The nanobody covered a surface of the toxin component of an Actinomycetaceae toxin-antitoxin system where a helix lay beside several strands. Methionine, valine and aromatic side chains made much of this patch hydrophobic, while a histidine, an aspartate, an arginine and exposed backbone groups offered polar partners.

Target sequence: MRFEFTDSADKHGIPHADAEYAVMHHVDYEILHPRRPGEQSFMFVGLPHALARRYLEVGVAVDGRGRRIVFHAMEVTDLYRHLLPPTDQ

Starting nanobody sequence: EVQLVESGGGVVQPGRSLRLSCAASGFTFSSYGMHWVRQAPGKGLEWIGWILMAGLTMYNPSLKSLVTISRDDSTNTLYLQMNSLRAEDTAIYYCAREMRGHSRHRFDYWGKGTLVTVSS

Backbone model:
């Protein structure tokens, strides 16, 4: 499975492999308002690798052709902390 | 009561294709992510992939070219398409409902499984 990354996804220095792992092994996600007509967008939260202790939030858009675009990746913020397990909020 | 019932298993020759079904009831199917997992004889559980509410899929990298997961929310049915089956694909195949917001267990409900035997 291949993800494309926007310049905005690289803004916070999250390695692409870490963002991909967090999506694949997500703890939870939220469906976002579409960025464009015909797109579906998600905010995933998950760990960047099995031994990590800090969660990422990773925004993914799926366009009308099925391309998977990571538009956002950073350490989880207060806006999405409710998606974490209760003990990690 | 949440129920997940797998079907479509059986004996199949190597190189053939097979589609498994998972009938869901007792919950709002369209509101949950779903998973396929399998267990070969004498082995641990192997995750095959997931499909989310919006239809986004993710697969175990070791299986990605052999499997396709789909769902039909109008019939509350999850599907697993398997192609080019090999003897090592012999296993009990389970569908499972994704547990959201919780840490160590990604599934809360499982089916009883359907046996697939790949044999010449």
């Amino acid at each position: 499975m291949r993800f494309e990354f926007t310049d905005s996804a690289d803004k916070h220095g999250i390695p692409h492999a870490d963002a991909e792992y967090a999506v694949m092994h997500h703890v939870d996600y939220e469906i976002l308002h579409p960025r464009r007509p015909g797109e579906q967008s998600f905010m995933f939260v998950g760990l960047p690798h099995a031994l990590a202790r800090r969660y990422l939030e990773v925004g993914v858009a799926v366009d009308g052709r099925g391309r998977r675009i990571v538009f956002h990746a950073m350490e989880v913020t207060d806006l999405y902390r409710h998606l974490l397990p209760p003990t990690d909020q | 009561e949440v129920q997940l019932v797998e079907s479509g298993g059986g004996v199949v020759q190597p190189g053939r294709s097979l589609r498994l079904s998972c009938a869901a009831s007792g919950f709002t199917f369209s509101s949950y992510g779903m998973h396929w997992v399998r267990q070969a004889p004498g082995k641990g559980l192997e995750w095959i992939g997931w499909i989310l509410m919006a239809g986004l899929t993710m697969y175990n990298p070791s299986l990605k070219s052999l499997v396709t997961i789909s769902r039909d929310d109008s019939t509350n049915t999850l599907y697993l398409q398997m192609n080019s089956l090999r003897a090592e694909d012999t296993a009990i195949y389970y569908c499972a409902r994704e547990m959201r917001g919780h840490s160590r267990h990604r599934f809360d409900y499982w089916g009883k499984g359907t046996l697939v035997t790949v044999s010449s």

Every structure here was predicted, and every statement about binding was inferred from those predictions without any measurement. Residues are numbered sequentially along each chain, not by an antibody scheme. Each mutant was compared with the reference, meaning the best design up to that point.

## M58→D

After M58→D in the binder's CDR2, predicted affinity was far lower. The methionine had rested against target M1, F3 and M24, whereas the mutant could not be placed reliably. A short, charged aspartate was probably a poor partner for these nonpolar side chains.

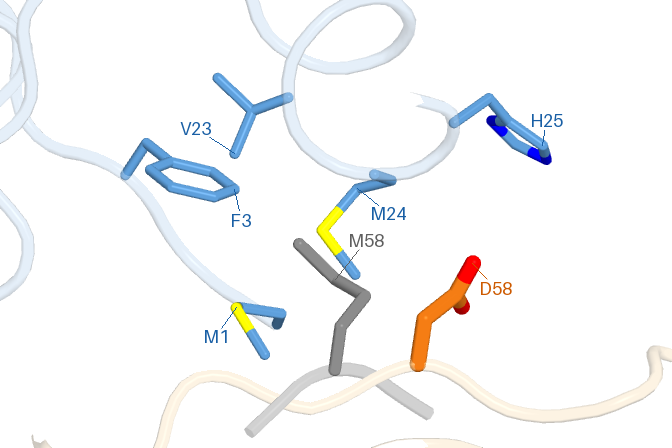
M58→D beside target M1, F3, V23, M24 and H25, with the old side chain gray, the new one orange and target residues blue. In every panel, a dashed line is a polar contact in that particular model; the text follows the consensus of the predictions, so the two can differ.

## M53→W

For M53→W, also in CDR2, computed binding was much weaker than in the reference. Methionine had lain against target Y29 and I31, and no dependable complex emerged with tryptophan. The rigid indole may have been too bulky for that site.

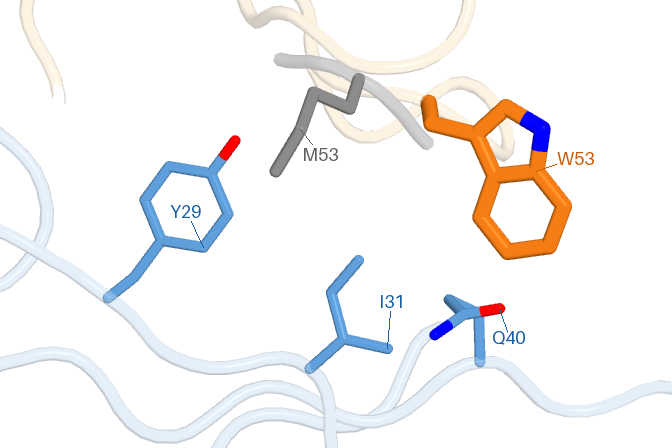
M53→W with target Y29, I31 and Q40.

## L52→V

The L52→V mutant's predicted affinity decreased sharply. Leucine had contacted three aromatic target residues, Y29, F42 and F44, and with valine the binding mode became uncertain. Valine is also hydrophobic but one carbon shorter, so it probably fitted the cluster less well.

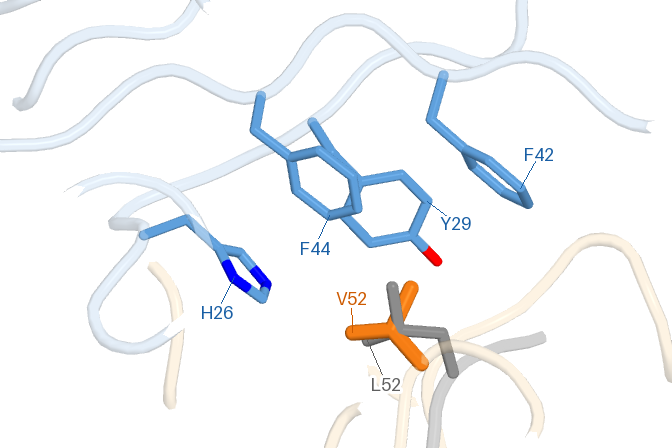
L52→V with target H26, Y29, F42 and F44.

## E98→N

E98→N in the binder's CDR3 was expected to lower affinity greatly. Glutamate had both leaned on target H26 and hydrogen-bonded to it, while the mutant had no convincing bound arrangement. The shorter, neutral amide may have been unable to keep that interaction.

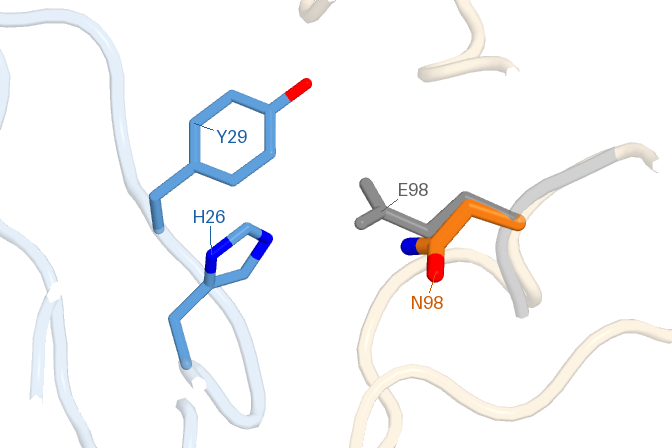
E98→N laid onto the earlier design's pose, with target H26 and Y29.

## R106→K

The R106→K mutant gained predicted affinity and became the reference. In CDR3, arginine had donated a hydrogen bond to the backbone of target M24, whereas lysine only grazed target H25. Binder M58 also lost its contact with target M1. These changes did not explain the gain.

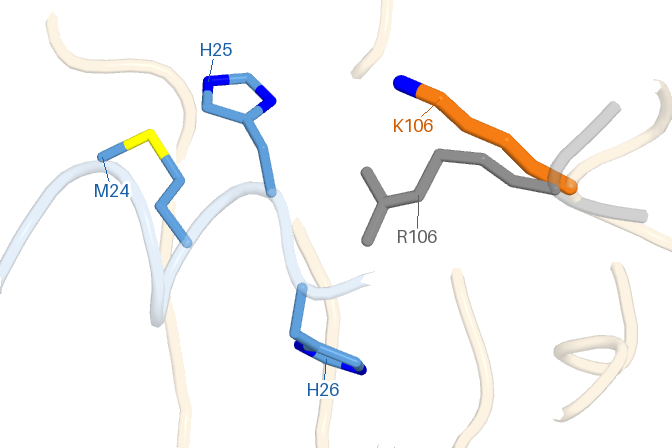
R106→K with target M24, H25 and H26.

## G101→N

After G101→N in CDR3, modelled affinity was about the same, and glycine was retained. A backbone-to-backbone hydrogen bond with target V27 gave way to one from the binder's backbone to target D28. Binder H102 now touched V27 and bonded to its backbone, and binder M58 regained target M1. The losses and gains may have roughly cancelled.

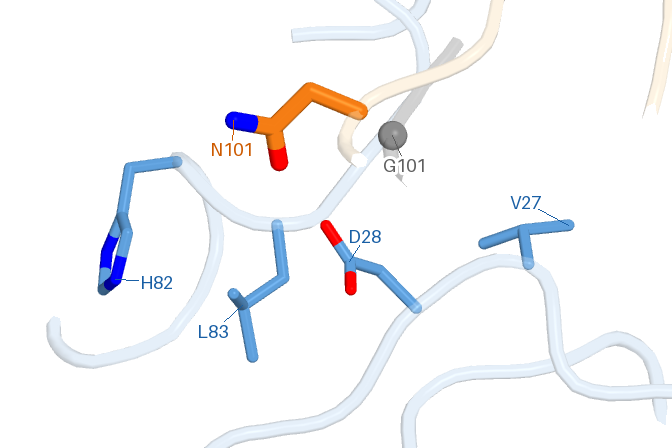
G101→N with target V27, D28, H82 and L83.

## T57→A

For T57→A in CDR2, computed binding weakened greatly. Threonine had hydrogen-bonded through its backbone to target R68, and the mutant gave no trustworthy complex. Alanine has the same backbone, so that contact alone did not explain the loss. A polar side chain may have helped to hold this segment beside the arginine.

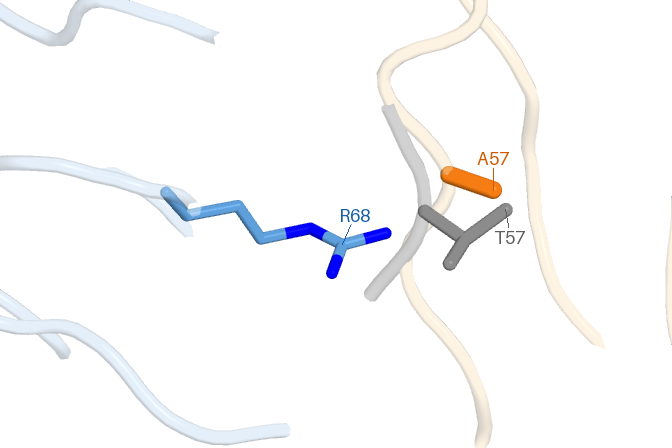
T57→A with target R68.

## R100→F

The R100→F mutant's predicted affinity fell steeply. This CDR3 arginine had lain along target D28 and Y29, forming a salt bridge with the former and a hydrogen bond to the backbone of the latter. Phenylalanine can supply neither polar interaction, which plausibly explained why its complex was poorly defined.

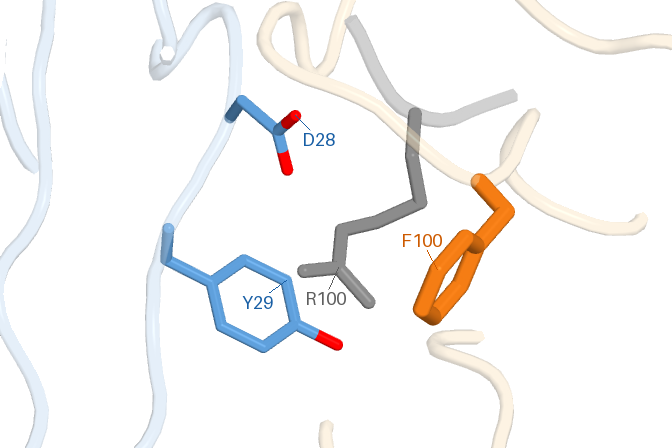
R100→F laid onto the earlier design's pose, with target D28 and Y29.

## W50→Q

W50→Q in the binder's CDR2 was expected to reduce affinity severely. Tryptophan had spanned target V23, M24, H26 and F44 and bonded to the M24 backbone, but glutamine merely brushed H26. The binder shifted and, despite some new contacts, its W47 left target M24 and its L56 left target F42 and V62. The broad indole probably anchored the binder across helix and strand.

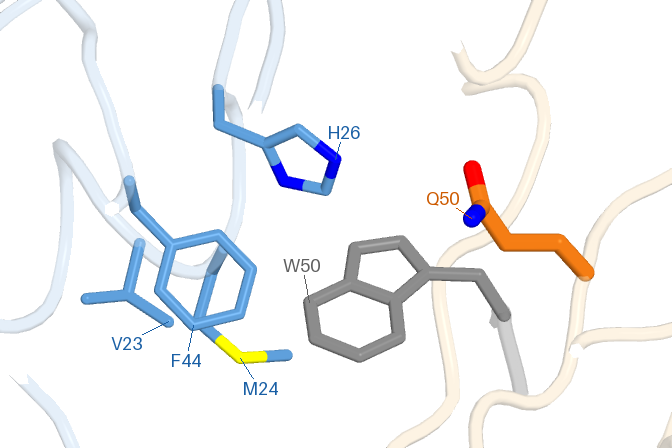
W50→Q with target V23, M24, H26 and F44.

## M53→L

The M53→L mutant gained computed affinity, and L53 was carried forward with K106. In the reference, methionine had touched target Y29, whereas leucine met target I31 and F42. Binder K106 acquired a hydrogen bond to the backbone of target H26, although R100 lost its packing against target D28 and G101 its bond with target V27. The compact, branched side chain may have seated better on the hydrophobic strands.

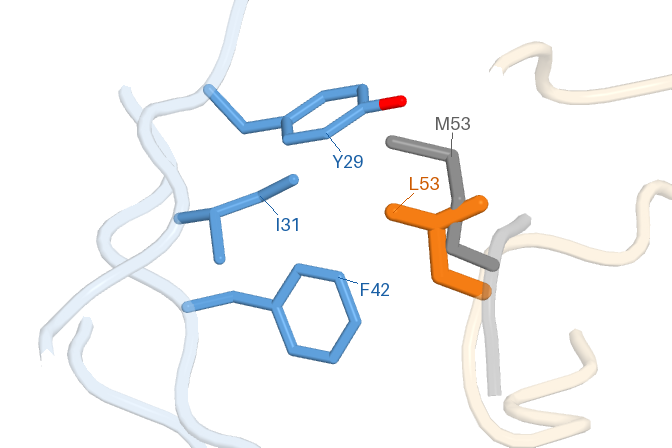
M53→L with target Y29, I31 and F42.

## L53→Y

After L53→Y, predicted affinity was far lower. Tyrosine kept the contact with target I31 but exchanged target F42 for Y29. Together with the tryptophan mutant, this suggested that the site suited an aliphatic side chain better than a large ring.

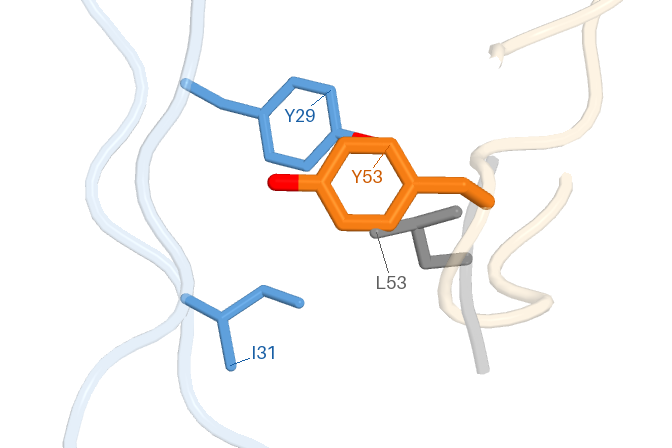
L53→Y with target Y29 and I31, the old binder laid onto the new pose.

## G101→N alongside L53

For G101→N, now made in the reference containing L53, computed binding weakened. Glycine had scarcely touched target D28, while asparagine again formed a backbone hydrogen bond to it, so the contacts did not account for the decline. The same mutation had been neutral earlier, suggesting that its effect depended on the rest of the interface.

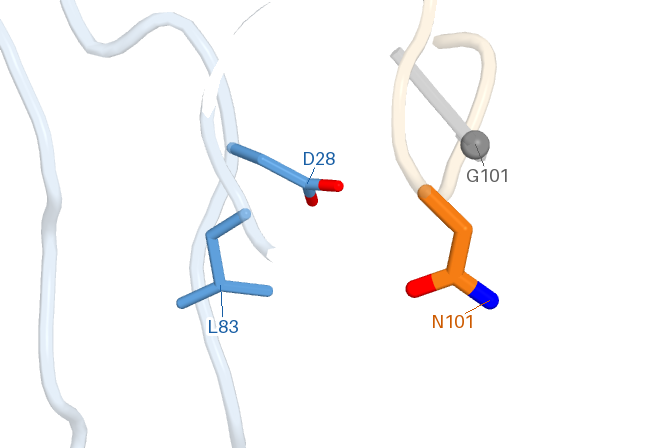
G101→N with target D28 and L83.

## T57→N

The T57→N mutant's predicted affinity increased, making it the new reference. Asparagine preserved the backbone hydrogen bond to target R68 and added one from its side chain. Binder M58 also reached target V23, and binder H102 reached target P86. An amide oxygen is a good acceptor for arginine, and this second attachment may have steadied CDR2.

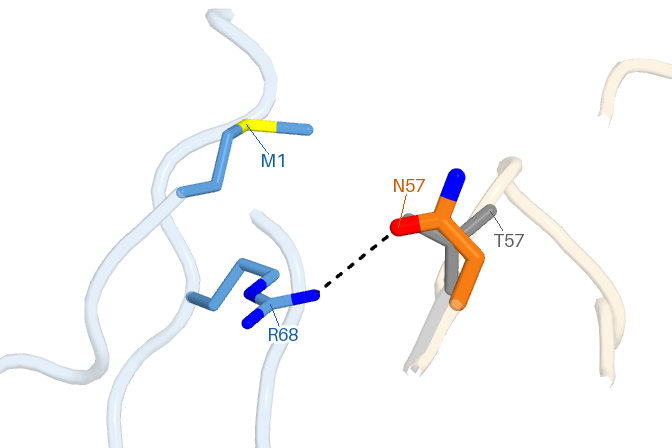
T57→N with target M1 and R68.

## E98→V

E98→V in the binder was expected to lower affinity greatly. The hydrogen bond and packing with target H26 disappeared, and valine found no lasting partner. Binder Y59 gained target M1, but H102 lost target H82 and P86, and K106 lost the H26 backbone. Both substitutions at position 98 pointed to a need for glutamate's reach or charge.

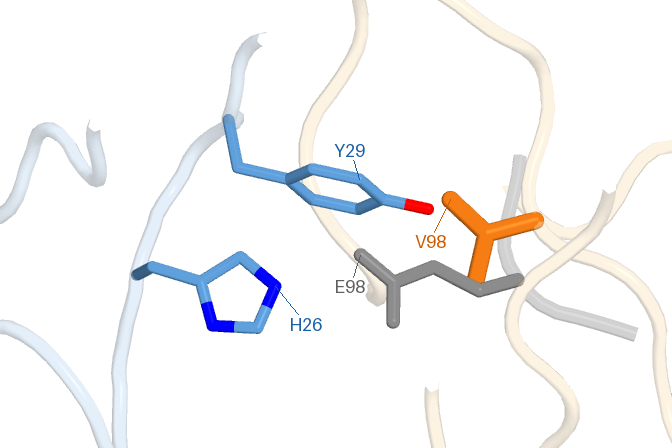
E98→V with target H26 and Y29.

## L52→F

The L52→F mutant lost much of its predicted affinity. Phenylalanine still met target Y29, F42 and F44, but the binder moved. Its A54 gained target F42 and its R100 a hydrogen bond to target Y29, while W47 lost target M24 and W50 lost target V23 and the M24 backbone. The larger ring appeared to fit only at the expense of the helix contacts.

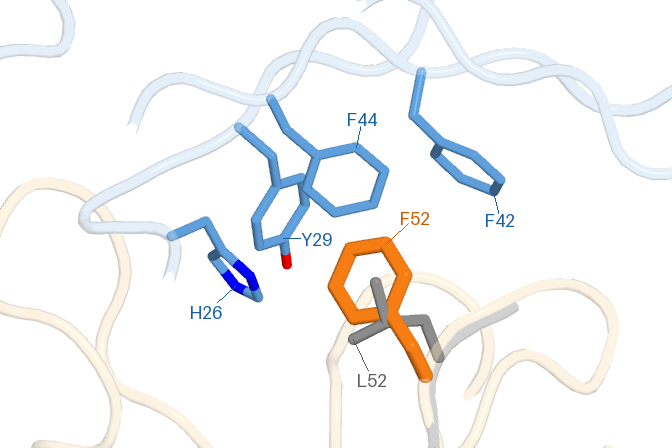
L52→F with target H26, Y29, F42 and F44.

## L52→Y

After L52→Y, modelled affinity was far lower. Leucine's contacts with target Y29, F42 and F44 gave way to an uncertain binding mode. With one smaller and two larger replacements all disfavored, the aromatic cluster seemed to select for size and shape as well as hydrophobicity.

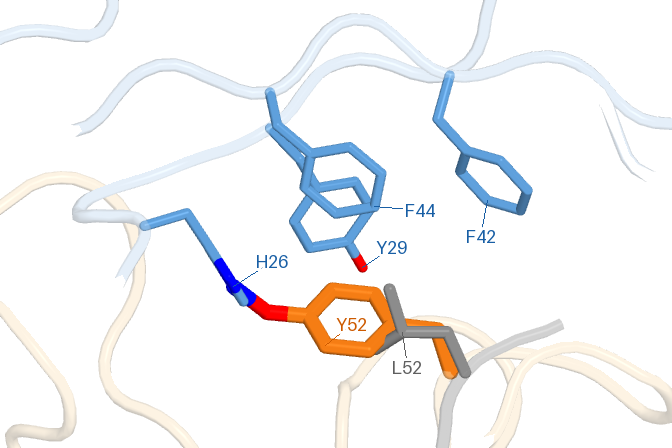
L52→Y with target H26, Y29, F42 and F44.

## M58→V

For M58→V, computed binding was much weaker than in the reference. Methionine had contacted target F3, V23 and M24, whereas valine held no consistent contact. The binder slid into new contacts with target Y29 and V62, and its W47 and W50 gave up interactions with the helix. Since aspartate had also fared poorly, methionine's length probably mattered along with its nonpolar character.

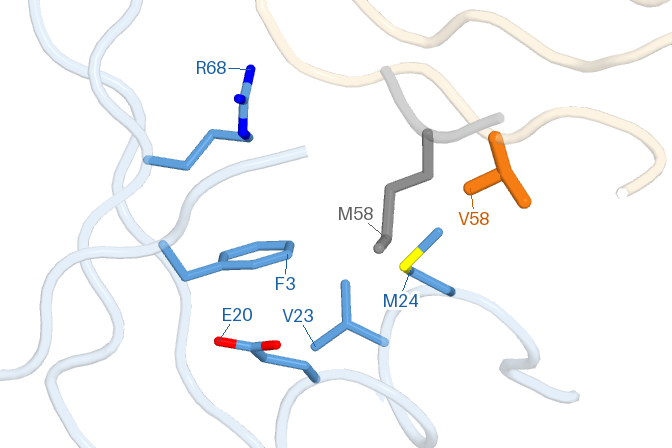
M58→V with target F3, E20, V23, M24 and R68.

## The resulting interface

The best design combined M53→L, T57→N and R106→K. It was predicted to bind far better than the starting nanobody, and its interface was modelled with confidence.

Final sequence: EVQLVESGGGVVQPGRSLRLSCAASGFTFSSYGMHWVRQAPGKGLEWIGWILLAGLNMYNPSLKSLVTISRDDSTNTLYLQMNSLRAEDTAIYYCAREMRGHSRHKFDYWGKGTLVTVSS

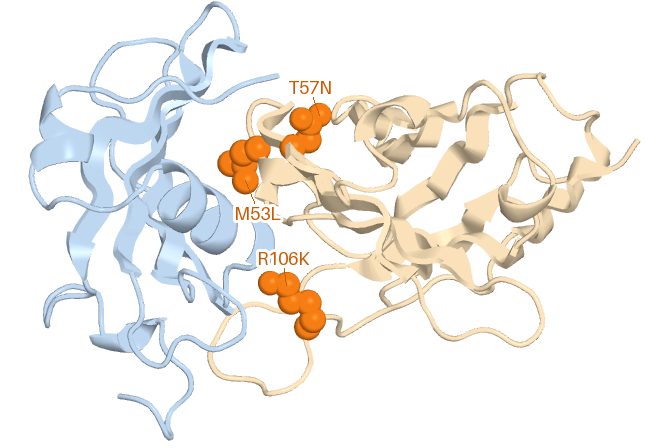
The whole final complex, with the target pale blue, the binder pale orange and the side chains changed by M53→L, T57→N and R106→K as orange spheres.

The predictions favored a closely fitted hydrophobic core in CDR2. Binder W50 supplied a broad ring between helix and strand, M58 a long nonpolar chain reaching target F3, V23 and M24, and L52 and L53 medium-sized aliphatic groups against the target's aromatic cluster. Binder W47, A54, L56 and P61 added packing but were not varied.

Around that core, the predictions favored matched polar partners: binder N57 for target R68, E98 for target H26 and R100 for target D28. Lysine was preferred to arginine at binder position 106, and asparagine offered no advantage over glycine at 101. The changes to avoid were aromatic rings at 52 or 53, smaller side chains at 50, 52 or 58, and removal of the polar group at 57 or the charges at 98 and 100.